# Design review: a minibinder against a DUF86 domain-containing protein

Sequence of the target, a DUF86 domain-containing protein: MSDRDERSLREIVRLCDNGTRLAGRGHEWFVSDELNTPGLAAESIIIKIGENVARLSDETIVANPQVPWSSIKRMRDRLAHHYEATDYDAVWATLSADLPRVRAAIASLLAE

Starting binder: GYYIFNVEISEEYRKWIEEHPEEFRKERLALLNKKKKEAGNPISKFALFNPIYDEILDEVDREMSEEFKASQ

A model of the two together, with the target as the first chain:
């Protein structure tokens, strides 16, 4: 694994931790804010995770099929383009369920 | 060709989307919500990194493209 891949993977872990801290404020806070500040912050985190995944070598991607790399990259594209009406229920589920799972997989990969 | 993510679309549909972005977004969200309801909320949260959710989004984009084509 190259130094560049390691830096990208460590950045993904940091972003997952930021998302977990955001989710730690609770679902009611997440859905109730009139300015949608939590939702917009969550979108930024998810987009940045996808950017770091896009920088990973094919070797790293192929060796670790347990991580949903393609879905992560596609979601970055969906969120960043077209100004879509974002599904904030799915954003919340990503913060609360996906990010811990992705974080665990990448932390394990980095320990090898 | 022209694409919405994984779904190939006609040049006519691409131009319509560019000219009517708000209507496109509204219709897309409405169809997505319909698909989630029909699925009985099976994805246990519809998380963005879930491949099943990707499949639902591709189905939405495909159906909208087909509906536009039929309306021409």
């Amino acid at each position: 694994m190259s130094d560049r891949d390691e830096r990208s993977l460590r950045e993904i872990v940091r972003l997952c931790d930021n998302g977990t801290r955001l989710a730690g404020r609770g679902h009611e806070w997440f859905v109730s804010d009139e300015l949608n500040t939590p939702g917009l912050a969550a979108e930024s985190i998810i987009i940045k995770i996808g950017e770091n995944v896009a920088r990973l070598s094919d070797e790293t991607i192929v060796a670790n099929p347990q991580v949903p790399w393609s879905s992560i990259k596609r979601m970055r594209d969906r969120l960043a383009h077209h100004y879509e009406a974002t599904d904030y229920d799915a954003v919340w589920a990503t913060l609360s369920a996906d990010l811990p799972r992705v974080r665990a997989a990448i932390a394990s990969l980095l320990a090898e | 060709g022209y694409y919405i993510f994984n779904v190939e679309i006609s040049e006519e549909y691409r131009k319509w989307i560019e000219e009517h972005p708000e209507e496109f977004r509204k219709e897309r969200l409405a169809l997505l919500n319909k698909k989630k309801k029909e699925a009985g909320n099976p994805i246990s949260k519809f998380a963005l990194f879930n491949p099943i959710y990707d499949e639902i989004l591709d189905e939405v984009d495909r159906e909208m493209s087909e509906e536009f084509k039929a309306s021409q």

All structures and binding effects below were computed rather than measured, so experiments might show otherwise.

## Step 1: F24Y+R28K

F24Y+R28K, in the binder's second helix, was predicted to strengthen binding and gave the new incumbent. F24 had made no consistent contact, whereas Y24 lay against target Y83. K28 kept the arginine's salt bridge to target E84, stayed near the like-charged target R78 and added contact with target A85. The extra packing probably helped, though neither mutation was tested alone.

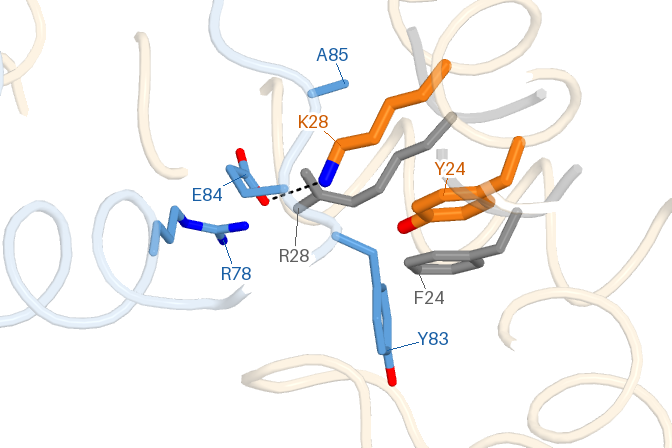
F24Y+R28K beside target R78, Y83, E84 and A85, with old side chains gray, new ones orange and target residues blue. Each close-up shows one of several predicted models, with close polar atoms joined by dashes; the text counts only contacts that most of the models share.

## Step 2: F5N+P51L

With F5N+P51L, predicted binding was much weaker. Binder F5 had rested against target D77, R78 and H81, while P51 only grazed target S71. The variant could not be placed reliably, so lost aromatic packing and a changed backbone preference at position 51 both remained possible causes.

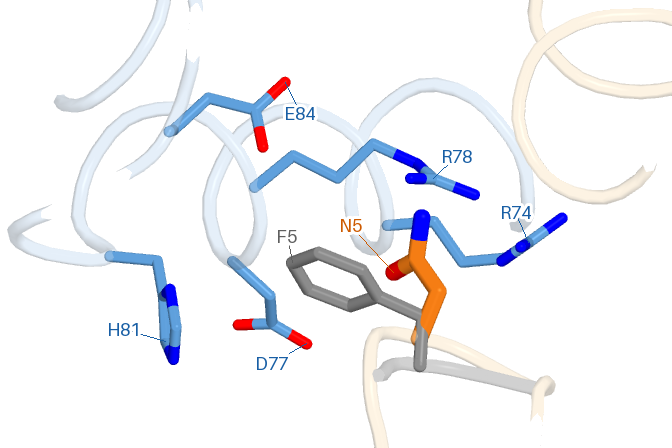
F5N overlaid on the incumbent's pose, near target D77, R78 and H81.

## Step 3: F46L+F49L

The loop mutations F46L+F49L were computed to be highly unfavorable. Binder F46 had been peripheral, but F49 had nestled among target I46, I72, T94, D98, L99 and V102. Leucine may have filled that largely hydrophobic pocket less well, although there was no dependable model of the variant to confirm it.

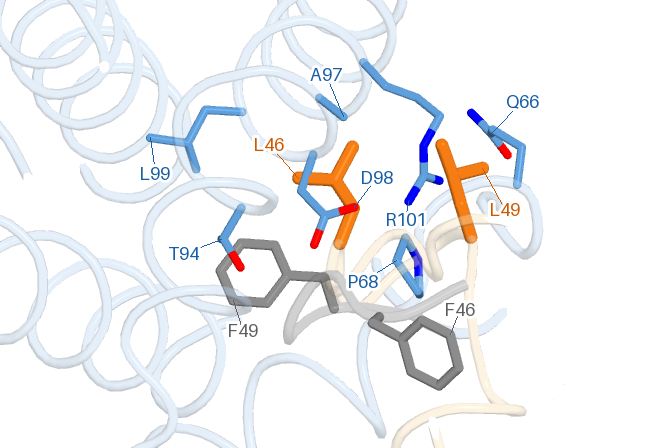
F46L+F49L superimposed on the incumbent's pose, with target T94, D98 and L99.

## Step 4: F5G+K28R

The modelled interaction got far weaker with F5G+K28R, and the binder's placement became uncertain. Glycine removed the ring that had met target D77, R78 and H81. Since K28R merely restored a residue that had already paired with target E84, F5G seemed the likelier cause in this background.

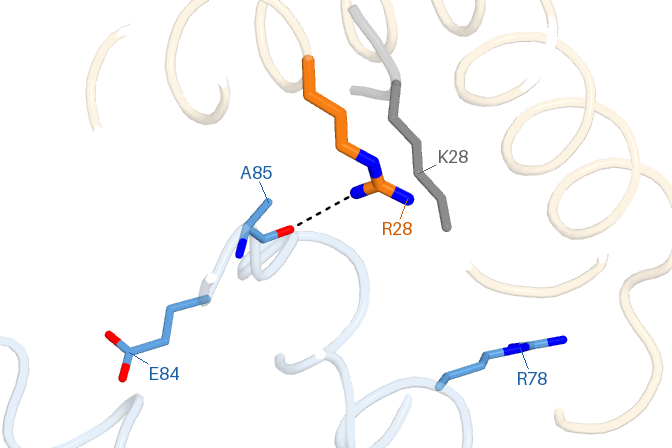
K28R beside target R78, E84 and A85.

## Step 5: L57R

L57R, in the third helix, was predicted to weaken binding greatly. The leucine had packed against target M75 and R78. No credible complex emerged, plausibly because the mutation replaced a nonpolar contact with a positive charge next to a target arginine.

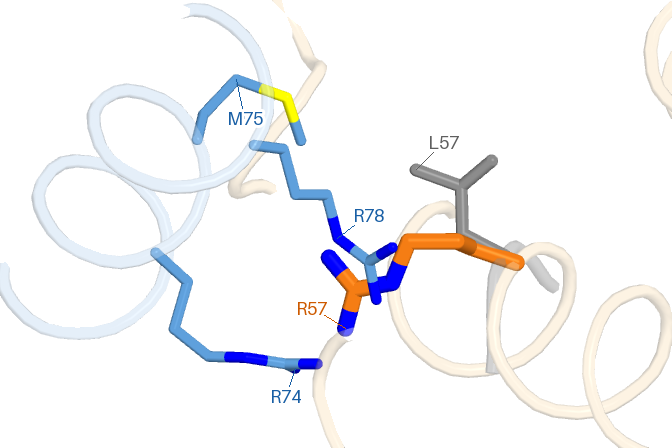
L57R overlaid on the incumbent's pose, near target R74, M75 and R78.

## Step 6: A47Q+D61Y

Predicted binding was far weaker for A47Q+D61Y. The small loop residue A47 had fitted against target A93 and D98, and binder D61 had formed a salt bridge with target R78. Crowding in the loop or loss of that charge pair could explain why the variant found no clear position.

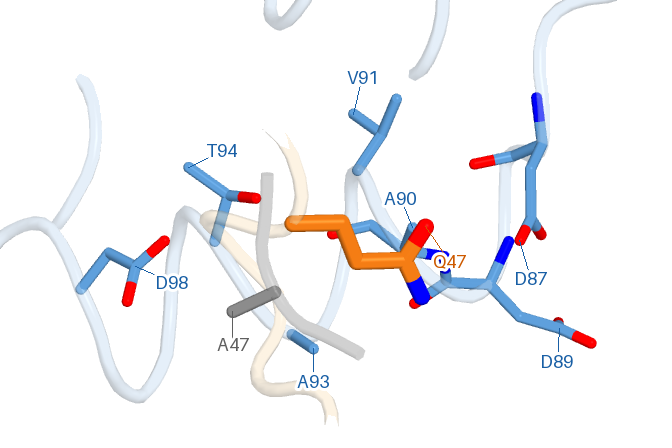
A47Q placed on the incumbent's pose, among target A90, A93, T94 and D98.

## Step 7: F49K+Y53V

F49K+Y53V was computed to be strongly unfavorable, leaving no trustworthy complex. Lysine put a charge where F49 had occupied the hydrophobic pocket. Valine removed the third-helix tyrosine that had hydrogen-bonded to target D87 and covered target A90. Either change might have been enough.

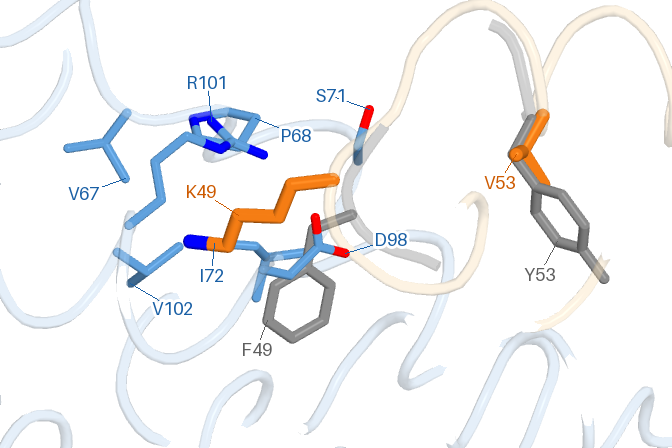
F49K+Y53V overlaid on the incumbent's pose, with target P68, I72, D98 and V102.

## Step 8: K36R+L57D

K36R+L57D made the modelled interaction much weaker, and its geometry was unresolved. Arginine could in principle have kept binder K36's salt bridge to target D87, so suspicion fell on L57D. Together with step 5, this suggested that position 57 needed nonpolar packing more than a charge of either sign.

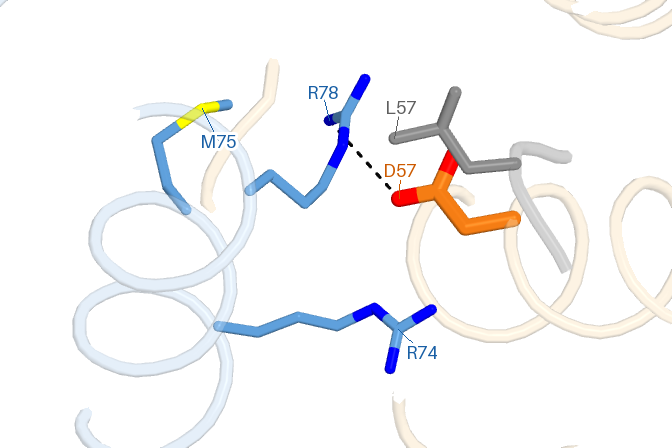
L57D beside target R74, M75 and R78.

## Step 9: F49Y+D54E

F49Y+D54E was predicted to weaken binding sharply, despite its conservative chemistry. Tyrosine added a hydroxyl to the ring in the pocket, and glutamate lengthened the third-helix side chain that had paired with target R74 and R78. One or both sites may have required a precise fit, but the new contacts could not be established.

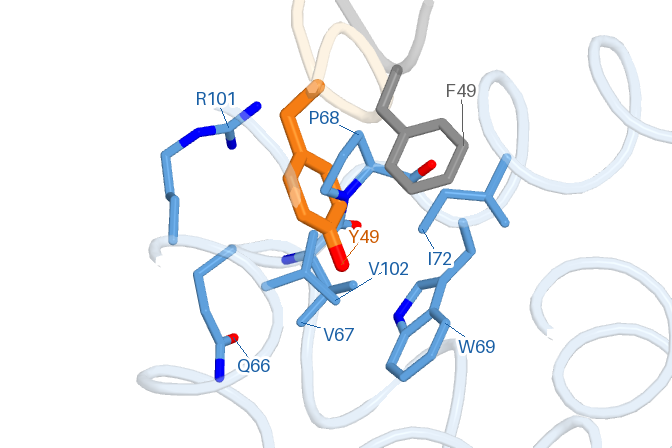
F49Y superimposed on the incumbent's pose, near target P68, I72 and V102.

## Step 10: F49L+D58I

For F49L+D58I, predicted binding was much weaker, with no convincing docked arrangement. Binder D58 had formed salt bridges with target R74 and R78, which isoleucine could not supply. F49L had also featured in step 3, but its own cost was never isolated.

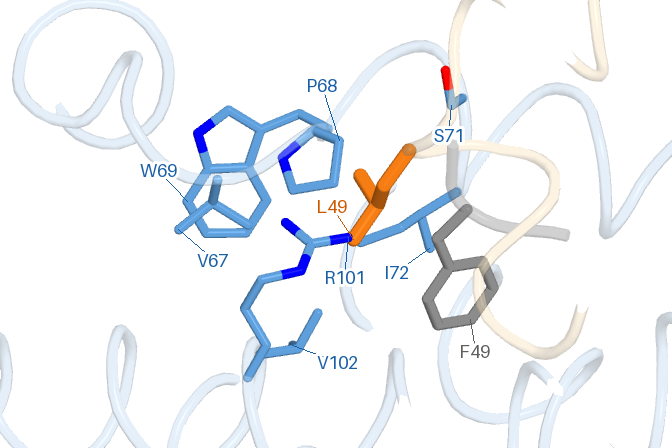
F49L placed on the incumbent's pose, near target P68, S71, I72 and V102.

## Step 11: F46L+P51K

F46L+P51K was computed to be very unfavorable, and the binder lost its defined placement. F46 had only brushed target A90 and A93, as P51 had target S71, so the contacts did not explain the result. An effect on the loop's shape was one possibility.

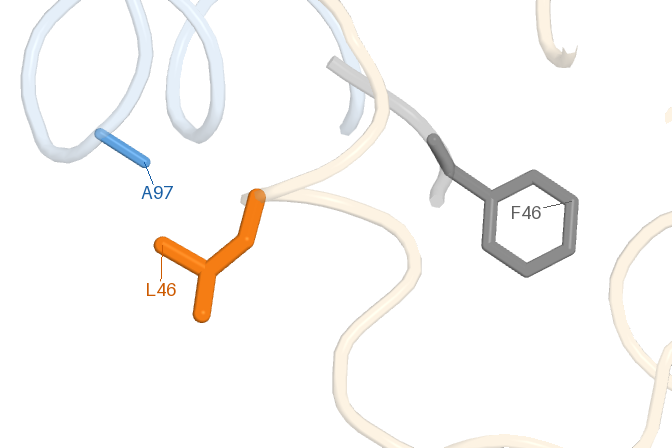
F46L overlaid on the incumbent's pose, beside target A97.

## Step 12: L48R

The modelled interaction became far weaker with L48R. This loop leucine had been surrounded by target I46, M75, A90, V91 and T94. Burying a charge on that mostly nonpolar surface was probably costly, though the variant gave no reliable structure to inspect.

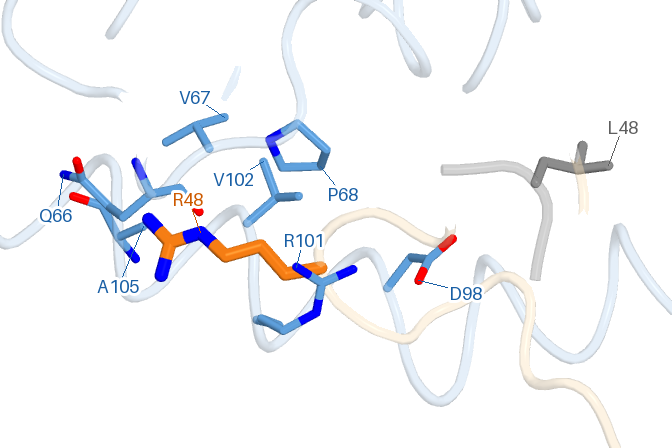
L48R superimposed on the incumbent's pose, with target P68, D98, R101 and V102.

## Step 13: F46G+L48I

With F46G+L48I, predicted binding was much stronger, and the variant replaced the incumbent from step 1. G46 remained marginal, but I48 sat differently from the leucine, meeting target P68, S71, I72, T94 and D98. Its backbone hydrogen bond moved from target T94 to D98.

Position 48 thus took over part of the pocket from binder F49, which now lay against target P68, D98, R101 and V102. Glycine's flexibility may have allowed the loop to shift, but the two mutations' contributions were not separated.

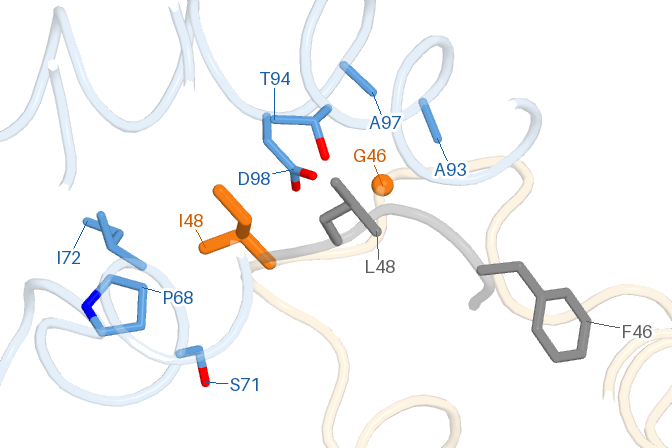
F46G+L48I with the old binder laid onto the new pose, near target P68, S71, I72, T94 and D98.

## Step 14: F5K+F49E

F5K+F49E left predicted binding about unchanged, and the incumbent was retained. K5 gave up the ring's packing and only skimmed target R74, while E49 kept contact with target P68 alone. New links from binder K45's backbone to target R101 and from binder D54 to target R78 may have compensated. Both phenylalanines appeared less important once the loop had shifted.

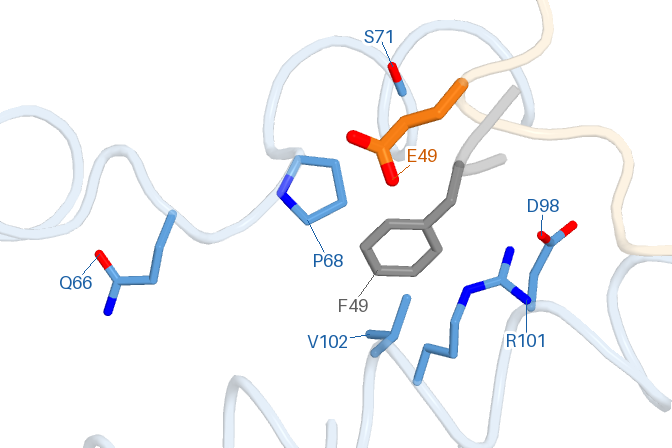
F49E beside target P68, D98, R101 and V102.

## Step 15: L29I+D54I

L29I+D54I was computed to be unfavorable. In the second helix, I29 touched target A85 as the leucine had. I54 still lay against target R74 but lost the salt bridge to it and the hydrogen bond to target S71, making it the more likely cause. Binder Y24 also lost its hold on target E84.

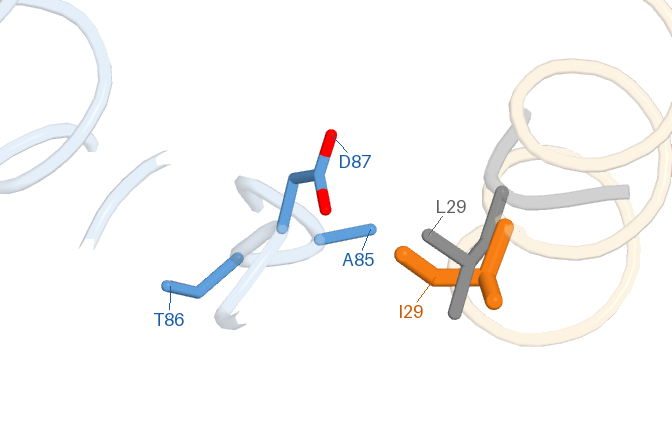
L29I beside target A85, T86 and D87.

## Step 16: Y53I

Y53I was predicted to weaken binding severely, and no well-defined complex remained. Isoleucine had neither the hydroxyl to bond with target D87 nor the ring to lay over target A90. This single mutation showed that the tyrosine mattered in the model, without revealing which feature counted more.

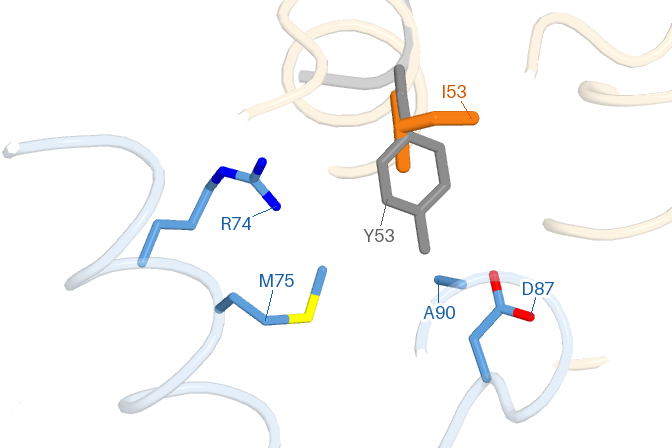
Y53I overlaid on the incumbent's pose, near target M75, D87 and A90.

## Step 17: A47S

The modelled interaction got weaker with A47S. Serine kept the alanine's contacts and added hydrogen bonds to target T94, D98 and the backbone of A90. However, bonds from binder F49's backbone to target D98 and from binder D54 to target S71 disappeared. Accommodating the hydroxyl may have cost more than its new bonds returned.

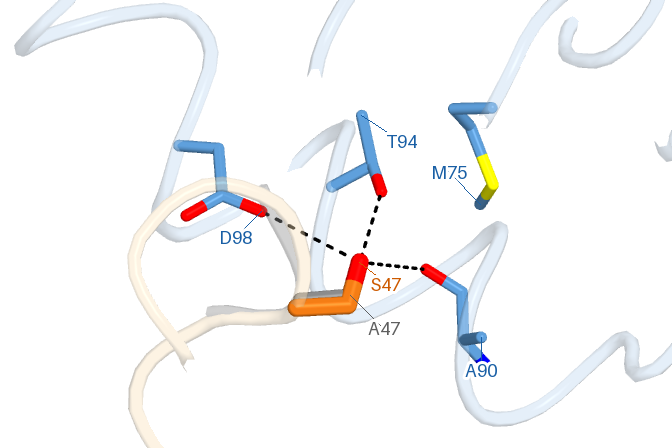
A47S among target M75, A90, T94 and D98.

## Step 18: K45F

Predicted binding was weaker with K45F. The loop lysine had lightly touched target A97, D98 and R101, and the phenylalanine merely grazed target A93. The ring apparently found little to pack against, while binder F5 and Y24 lost their contacts with target E84 elsewhere.

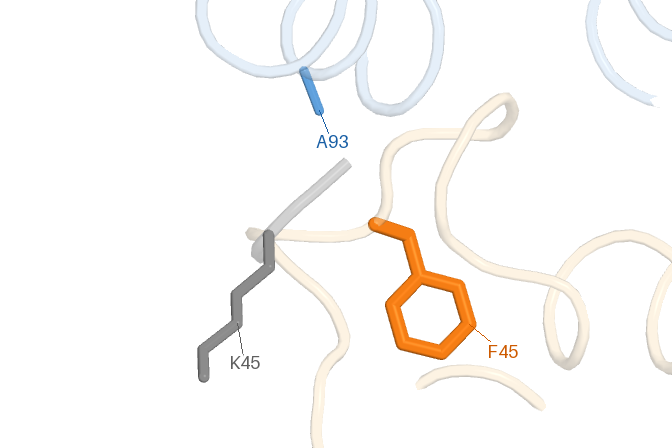
K45F with the old binder laid onto the new pose, beside target A93.

## Step 19: I48F

I48F was computed to be favorable and was carried forward. Phenylalanine kept the isoleucine's contacts, including the backbone hydrogen bond to target D98, and also reached target M75 and V102. The larger side chain probably filled the pocket more completely. Neighboring binder F49 gained contact with target V67 and switched its backbone hydrogen bond from target D98 to S71.

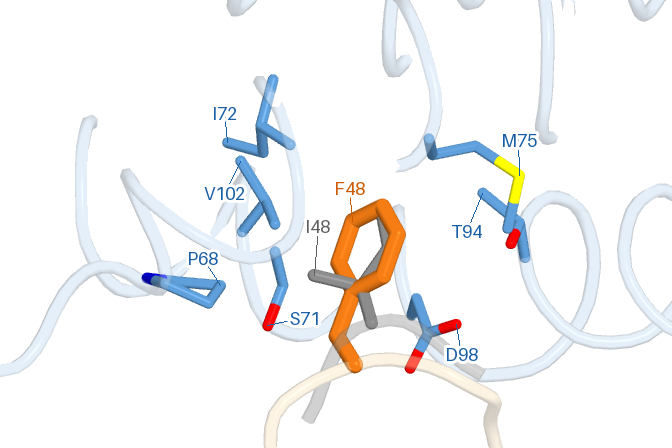
I48F among target P68, S71, I72, M75, T94, D98 and V102.

## The final design and what the target favored

The best design carried F24Y+R28K+F46G+I48F, with position 48 having begun as leucine, and its predicted binding was much stronger than the starting binder's.

Final binder: GYYIFNVEISEEYRKWIEEHPEEYRKEKLALLNKKKKEAGNPISKGAFFNPIYDEILDEVDREMSEEFKASQ

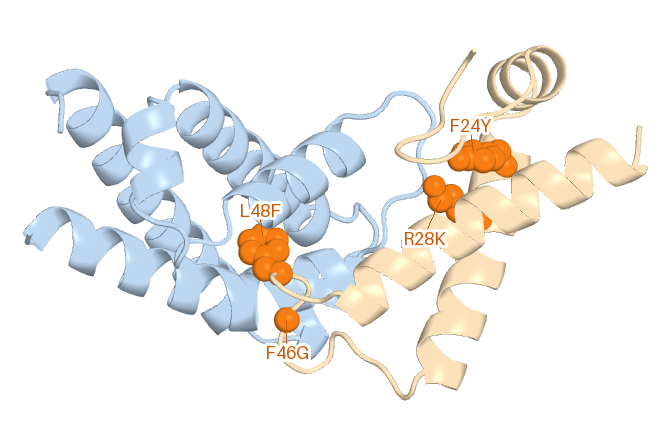
The whole final complex, with the target pale blue, the binder pale orange and side chains that differ from the start as orange spheres.

The predictions favored a hydrophobic anchor at binder position 48, best of all phenylalanine, in the pocket lined by target P68, I72, M75, T94 and V102. The preferred loop had glycine at 46, alanine over serine at 47 and lysine over phenylalanine at 45, with backbone hydrogen bonds to target S71, D98 and R101. Pairs of mutations that replaced binder F5 or F49 were costly before the loop shifted, yet replacing both was tolerated afterward, so their value seemed to depend on context.

On the binder's third helix, the models favored tyrosine at 53 for target D87 and A90, nonpolar leucine at 57 against target R78, and probably aspartate at 54 for target R74. On the second helix, binder Y24, R25 and K28 held the target loop from Y83 to A85 through packing and polar contacts, while positively charged K36 paired with target D87 and D89.

The predictions argued against arginine at binder position 48, a charge at 57 and a branched aliphatic residue at 53. They also cautioned against adding hydrogen bonds or hydrophobic bulk without checking what the rest of the interface gave up.